Antibody design against an excisionase-like domain

The target was the excisionase-like domain-containing protein from Burkholderiaceae.

Target sequence: MKIKLGDWLAREFQPPPAIRTARRWIKAGKIYPPAVKIGISYYVEEGAIFQGAIARPRLAERIPK

Starting antibody Fv, with heavy (H:) and light (L:) chains each numbered sequentially: VH: QVQLVQSGAEVKKPGSSVKVSCKASGGTFSNSGISWVRQAPGQGLEWMGWIFPYNGDTNYAQKFQGRVIITADESSNTAYMELNSLKSEDTAVYYCAKANGASDPETGVYSRRPLEIWGQGTMVTVSS VL: DIVLTQTPLSLPVSLGDQASISCRSSQSLELSNGINLLHWYLQKPGQSPKLLIYKASFRASGVPDRFSGSGSGTDFTLKISRVEAEDLGVYFCSQNLDVPRVTFGAGTKLELK

This is the structural model for those sequences.
């Protein structure tokens, strides 16, 4: 079941972040499963998880400097 | 899927200390809080404290304040719980546990998820 | 600290019975948005606790629908509609209203008559 981003944030975090912060998380791919935009609003699965970082280390991060 | 694997059972004398390890695998370690919970034989669950490895923030239950030290090593994805001045009443299984998912330390936003992922437990026996 | 009081402490049942376990909190666990930060765990002998119900009424992944949670504020109930052998063990309620702090009820042992 999908719910509005604001409702999900209020359930999942203390304090709940501002909507614009969560939209940055969405654009950075930090919410799984990914949010869906319907009109001007984002929706997330009720059981969605904030992962913080979803990308594997970049090649540059692995090569000694 | 995150897994938590703890160090093996220990037998300790009163007055000594114990340090239990909890290694996380298969997921994010540094931006997810880790709690320590103990259970004396035949008794209930008792939250001891918590660490947020990203910034090293800790929070301890009042009962354990001054006796427990919780640390984390990000390079090895391992948290540690050290309990000092052991007494026979400290005989228990010690668990590490964490929520599924992460917090965002940059904005000071912490997950409200319950403890979902538990280590297998470490028996610590304190006897003369 | 927030104290959770479970009743009963021991609950003898026959397989197929309905079971009901109460958890009462010393403070309201309800947030202004109506979410209640009360959770239920099952611990089987020799095992780590397993999350069953979170936020009063949501079943964790893989938990059968015979488990249901209800309540709000200070008064919460876990129900098992038809007890199966795999349901036997100790049930704990837990709260995390003041993150990261956690407290647990004393537990309710569900056992065969």
């Amino acid at each position: 079941m999908k719910i509005k981003l604001g409702d999900w944030l209020a359930r999942e975090f203390q304090p709940p972040p501002a909507i614009r912060t969560a939209r940055r998380w969405i654009k950075a791919g930090k919410i799984y499963p990914p949010a869906v935009k319907i009109g001007i609003s984002y929706y997330v699965e009720e059981g969605a998880i904030f992962q913080g970082a979803i990308a594997r280390p970049r090649l540059a991060e692995r090569i000694p400097k | 899927q995150v897994q938590l694997v703890q160090s093996g059972a220990e037998v300790k004398k009163p007055g000594s200390s114990v340090k239990v390890s909890c290694k996380a695998s298969g997921g994010t370690f540094s931006n997810s809080g880790i709690s320590w919970v103990r259970q004396a034989p035949g008794q209930g669950l008792e939250w001891m404290g918590w660490i947020f490895p990203y910034n090293g923030d800790t929070n301890y239950a009042q009962k354990f304040q001054g006796r427990v030290i919780i640390t984390a090593d990000e390079s090895s994805n391992t948290a540690y719980m050290e309990l000092n001045s052991l007494k026979s009443e400290d005989t228990a299984v010690y668990y590490c546990a964490k929520a599924n998912g992460a917090s965002d330390p940059e904005t000071g936003v912490y997950s409200r998820r319950p403890l979902e992922i538990w280590g297998q437990g470490t028996m610590v026996t304190v006897s003369s | 600290d927030i104290v959770l009081t479970q009743t009963p402490l021991s609950l003898p049942v026959s397989l197929g019975d309905q079971a009901s376990i109460s958890c009462r909190s010393s403070q309201s666990l309800e947030l202004s948005n109506g979410i209640n930060l009360l959770h239920w765990y099952l611990q089987k002998p020799g095992q780590s606790p397993k999350l069953l119900i979170y936020k009063a009424s949501f079943r964790a992944s893989g938990v059968p629908d015979r488990f249901s949670g209800s309540g709000s504020g200070t008064d919460f109930t876990l129900k098992i509609s038809r007890v199966e052998a795999e349901d036997l063990g100790v049930y704990f309620c837990s709260q995390n209203l003041d993150v990261p702090r956690v407290t647990f009820g004393a537990g309710t042992k569900l056992e065969l008559k």

All structures and binding changes below were predicted by computer, and none was measured.

1. The first round changed G to A at position H:33, in CDR-H1, where the glycine had no lasting contact with the target. The mutant was classified as affinity-enhancing in the prediction and became the best design so far. The alanine made no lasting contact either, so any benefit was probably indirect. Alanine permits fewer backbone conformations than glycine and may have steadied the loop.

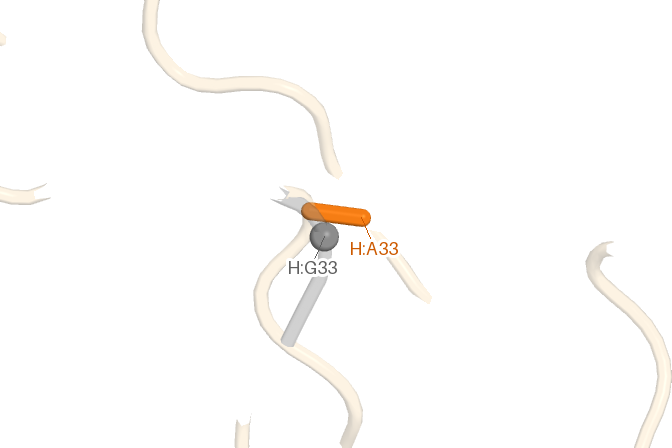
G to A at position H:33, with no target residue near enough to draw; close-ups show old side chains in gray, new ones in orange and target residues in blue. These views use one predicted model apiece and draw its polar contacts as dashes; the description keeps to bonds found in a majority of the models.

2. This round changed A to Y at position H:102, in CDR-H3. The alanine had formed a backbone-to-backbone hydrogen bond with target F50 and rested against F50 and Q51. In this binder, the mutation sharply reduced predicted binding, and it was discarded. The tyrosine kept the hydrogen bond and the Q51 contact but lost the packing against F50. Where two backbones approach this closely, there may be room for only a small side chain.

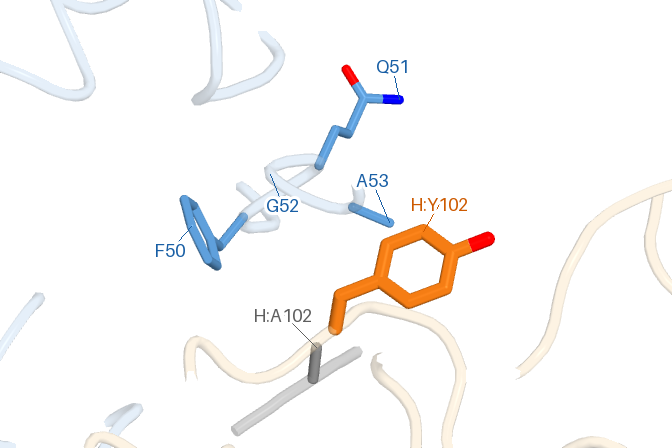
A to Y at position H:102, with target F50, Q51, G52 and A53.

3. Two mutations came together: N to L at position L:33, in CDR-L1, and K to M at position L:55, in CDR-L2. The asparagine had hydrogen-bonded to the backbone of target A10, and the lysine had formed a salt bridge with target E12. The predicted verdict for binding was essentially no change, and the pair was not kept. The leucine had no stable contact, while the methionine lay against target R11. Either the lost polar contacts were worth little, as is common near solvent, or the new packing made up for them.

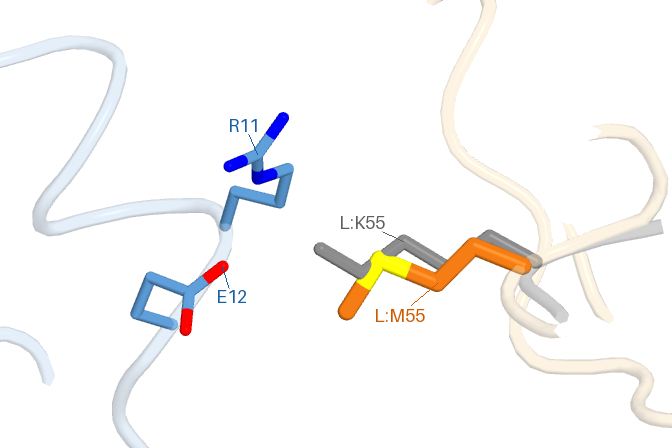
K to M at position L:55, with target R11 and E12.

4. This round changed I to V at position L:35, in CDR-L1, where the isoleucine had leaned on target R11. The mutation rendered the binder less potent in the prediction and was rejected. The valine still reached R11. Being one carbon shorter, it may have covered the arginine's aliphatic stem less well in this design, although the contacts showed no clear difference.

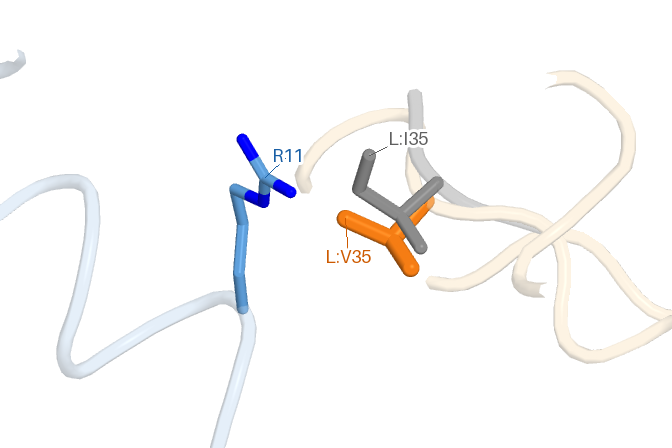
I to V at position L:35, with target R11.

5. Both mutations lay in CDR-H3: N to D at position H:100 and Y to K at position H:110. The asparagine had only grazed target I49, and the tyrosine had shared a backbone hydrogen bond with target Q14. The double mutant was classified as lowering predicted affinity and was set aside. The aspartate pressed against I49, and the lysine kept the backbone bond. Elsewhere, H:D104 gained a hydrogen bond to target W25, and L:K55 and L:F58 met target R11. A charge beside hydrophobic I49 or the loss of the aromatic ring could have outweighed these gains, but the round could not separate the two.

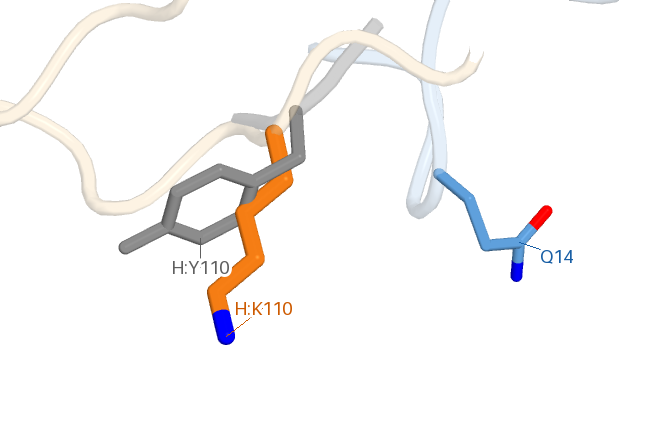
Y to K at position H:110, with target Q14.

6. This round changed S to A at position H:103, a CDR-H3 residue that had brushed target F50. In this binder, the mutation was predicted to reduce binding greatly, and the serine stayed. The mutant could not be placed on the target with confidence. So light a contact did not explain so large a loss; the hydroxyl may have helped shape the loop next to H:A102.

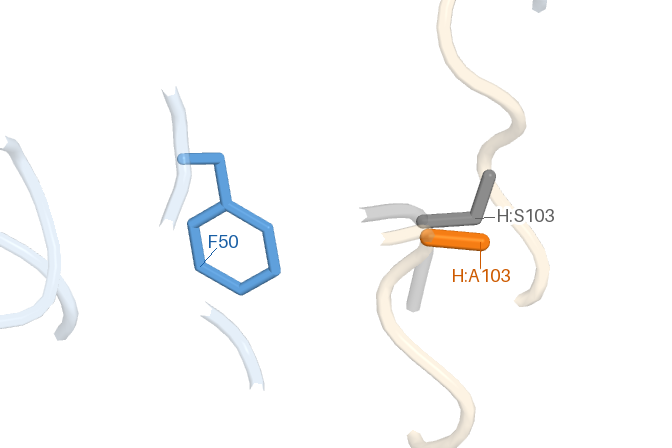
S to A at position H:103, with target F50.

7. This round changed S to K at position H:111, where the CDR-H3 serine had lightly touched target E12 and F13. With the lysine introduced, the computed verdict was severe impairment, and the mutation was dropped. The lysine lay against F13 without forming a salt bridge to E12, and H:D104 gained a hydrogen bond to target W25. The added contacts did not account for the loss. Possibly a long, charged side chain fitted poorly between H:Y110 and H:R112, which both bonded to the target's backbone.

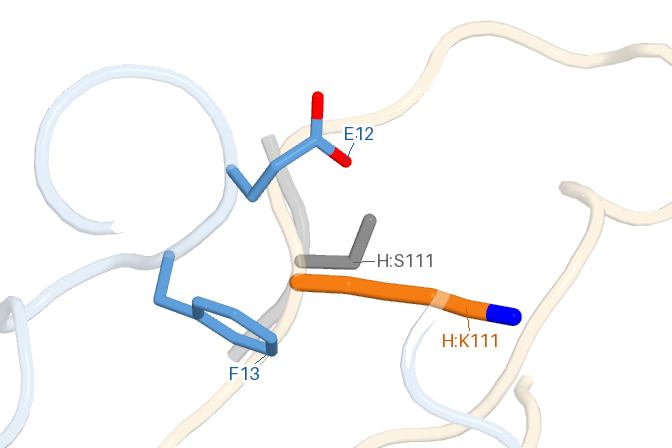
S to K at position H:111, with target E12 and F13.

8. This round changed A to I at position H:102, the alanine that bonded to the backbone of target F50 and nestled against F50 and Q51. The mutation rendered the binder far less potent in the prediction and was not retained. No reliable binding pose emerged. Both an aromatic and a branched aliphatic side chain had now fared badly here, suggesting that size was the problem.

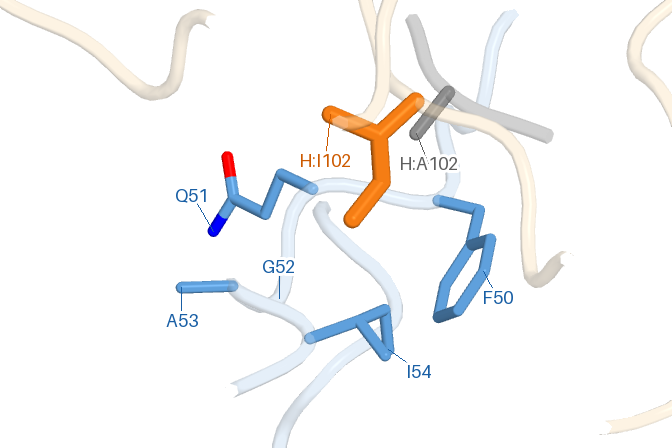
A to I at position H:102, with target F50, Q51, G52, A53 and I54.

9. This round paired N to D at position H:100 with Y to F at position H:110. The original residues had, respectively, skimmed target I49 and bonded to the backbone of target Q14. The mutant was classified as affinity-reducing in the prediction and was discarded. The aspartate again sat against I49, and the phenylalanine preserved the backbone bond. Keeping the ring did not rescue the design, which cast suspicion on the aspartate shared with round 5. Both rounds also removed the tyrosine hydroxyl, however, so the cause remained open.

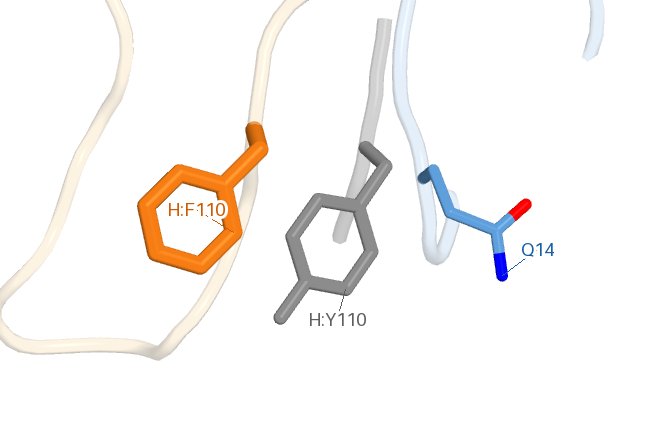
Y to F at position H:110, with target Q14.

10. The mutations were R to T at position H:113, in CDR-H3, and I to V at position L:35. The arginine had formed a salt bridge with target E12 and lain against I49, while the isoleucine had contacted target R11. In this binder, the pair cut predicted binding drastically and was rejected. No dependable pose was found. The valine alone had cost less in round 4, so losing the arginine probably added to the damage. Threonine is short and uncharged and could not have replaced the salt bridge.

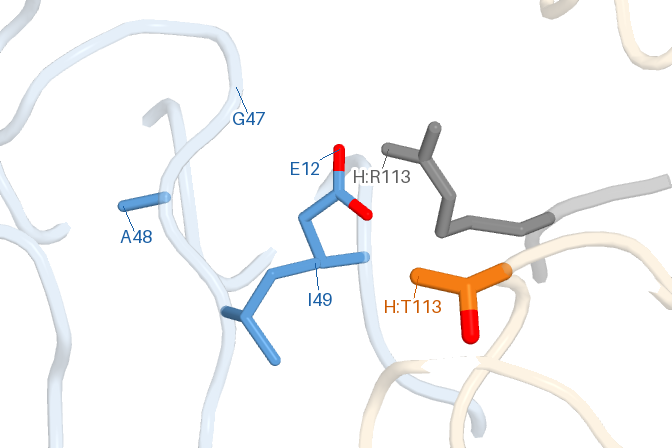
R to T at position H:113, with target E12, G47, A48 and I49.

11. This round combined S to Y at position H:32, in CDR-H1, with N to Q at position H:100. The serine had made no persistent contact, and the asparagine had just reached target I49. The predicted verdict was improvement, and both mutations joined the alanine at H:33 in the best design so far. The tyrosine lightly touched target F50 and Q51, the glutamine still grazed I49, and L:F58 came to rest on target E46. The larger ring may have extended the interface while the glutamine kept a neutral amide beside I49, but neither mutation could be credited alone.

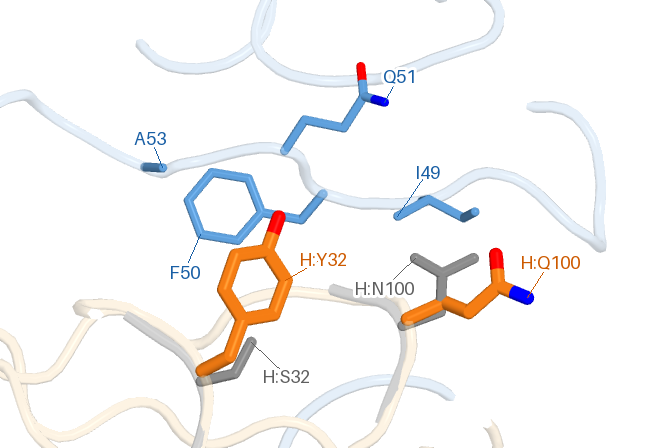
S to Y at position H:32 and N to Q at position H:100, with the old binder laid onto the new pose beside target I49, F50, Q51 and A53.

12. The mutations were Y to R at position H:54, in CDR-H2, and A to I at position H:102. The tyrosine had no regular target contact, whereas the alanine had packed against target F50 and bonded to its backbone. Together they rendered the binder much less potent in the prediction, and neither was kept. The pose was too uncertain to interpret. The isoleucine alone had done likewise in round 8, so it was the likely cause, and little was learned about the arginine.

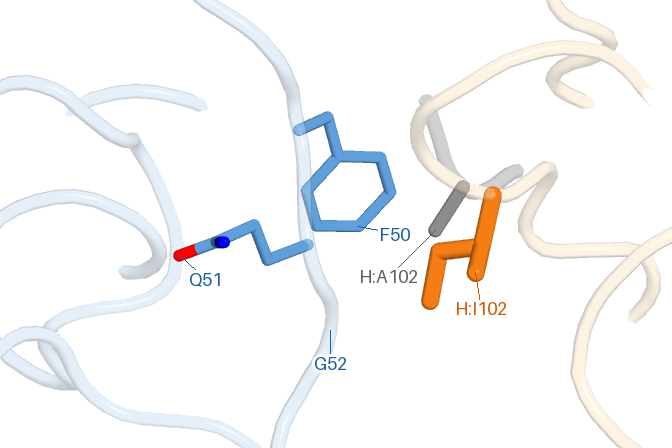
A to I at position H:102, with target F50, Q51 and G52.

13. This round changed Q to P at position H:100, where the glutamine had been in slight contact with target I49. The mutant was classified as strongly affinity-reducing in the prediction, and the glutamine stayed. The proline also brushed I49, and H:R113 gained hydrogen bonds to the backbone of target G47 and A48, so the contacts did not explain the loss. Proline restricts the backbone and lacks an amide hydrogen, which may have distorted the base of CDR-H3.

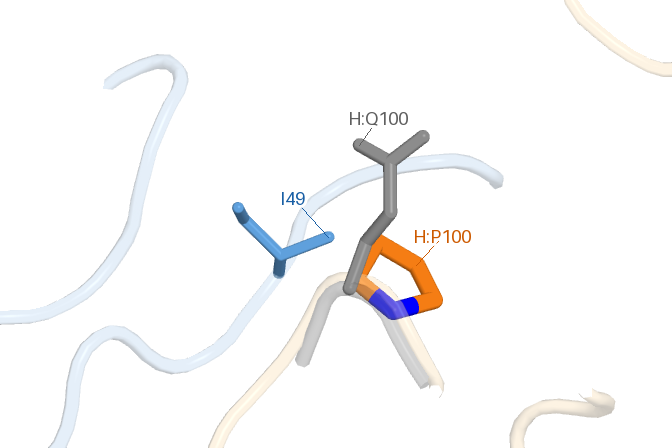
Q to P at position H:100, with target I49.

14. This round changed P to R at position L:100, in CDR-L3, where the proline had no sustained target contact. In this binder, the mutation boosted predicted binding, giving a new best design so far. The arginine itself only grazed target Q14, but L:D98 and L:V99 both gained hydrogen bonds to that residue, the latter involving backbone. Meanwhile, H:R112 lost a hydrogen bond to Q14, and H:D104 lost its packing against target W25. Removing the proline probably freed CDR-L3 to settle around Q14, which may have mattered more than the new charge.

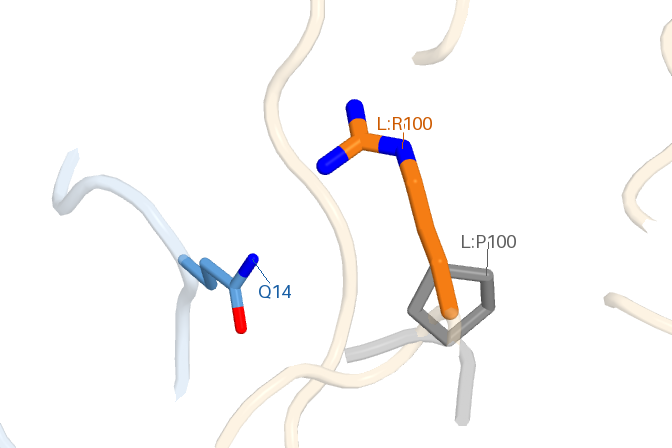
P to R at position L:100, with target Q14.

15. This round applied I to V at position L:35 to the updated design, in which the isoleucine still lay against target R11. The predicted verdict was little or no change, and the isoleucine was retained. The valine kept the R11 contact, and H:R112 regained a hydrogen bond to target Q14. The same mutation had been harmful in round 4, so its cost apparently depended on the rest of the interface; here the recovered bond may have offset it.

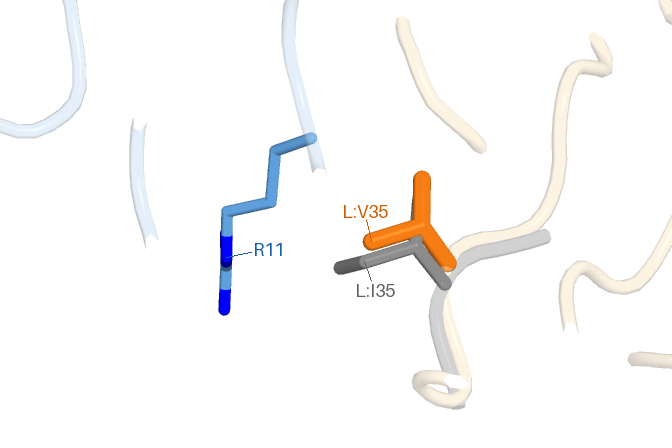
I to V at position L:35, with target R11.

The best design overall came from round 14. It carried S to Y at position H:32, G to A at position H:33, N to Q at position H:100 and P to R at position L:100. Its interface was modelled with confidence, and it was predicted to bind far better than the starting antibody.

Final sequence: VH: QVQLVQSGAEVKKPGSSVKVSCKASGGTFSNYAISWVRQAPGQGLEWMGWIFPYNGDTNYAQKFQGRVIITADESSNTAYMELNSLKSEDTAVYYCAKAQGASDPETGVYSRRPLEIWGQGTMVTVSS VL: DIVLTQTPLSLPVSLGDQASISCRSSQSLELSNGINLLHWYLQKPGQSPKLLIYKASFRASGVPDRFSGSGSGTDFTLKISRVEAEDLGVYFCSQNLDVRRVTFGAGTKLELK

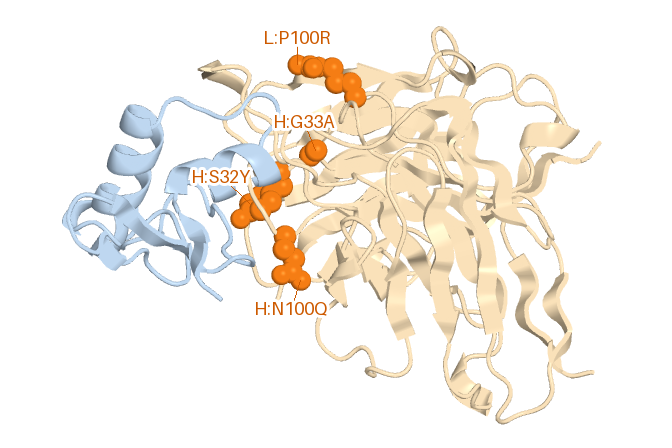
The whole final complex, with the target in pale blue, the binder in pale orange and the side chains that differ from the start as orange spheres.

The predictions favored a binder that held two stretches of the target. Along target R11 to P17, H:Y110 and H:R112 made backbone hydrogen bonds, H:R112 also lay across E12, F13 and Q14, and hydrophobic H:V109 covered F13 and P17. Target E12 was best served by keeping the long, positive side chain at H:113, while its other salt-bridge partner, L:K55, seemed more replaceable. Target R11 suited an aliphatic residue at L:35, with isoleucine the safer choice, and Q14 suited hydrogen bonds from L:D98 and L:V99, which appeared with arginine in place of proline at L:100.

Along target E46 to Q51, the predictions favored a small residue at H:102, bonded to the backbone of F50. Aromatic L:Y54 and L:F58 met E46, the former through a hydrogen bond. Nearby, the preferred combination was tyrosine at H:32, alanine at H:33 and a neutral amide at H:100. The changes to avoid were bulk at H:102, proline at H:100, alanine for H:S103, lysine for H:S111 and probably loss of H:R113, with weaker evidence against aspartate at H:100 or replacing H:Y110. The predicted gains came from the edges of the interface, with its CDR-H3 core left intact.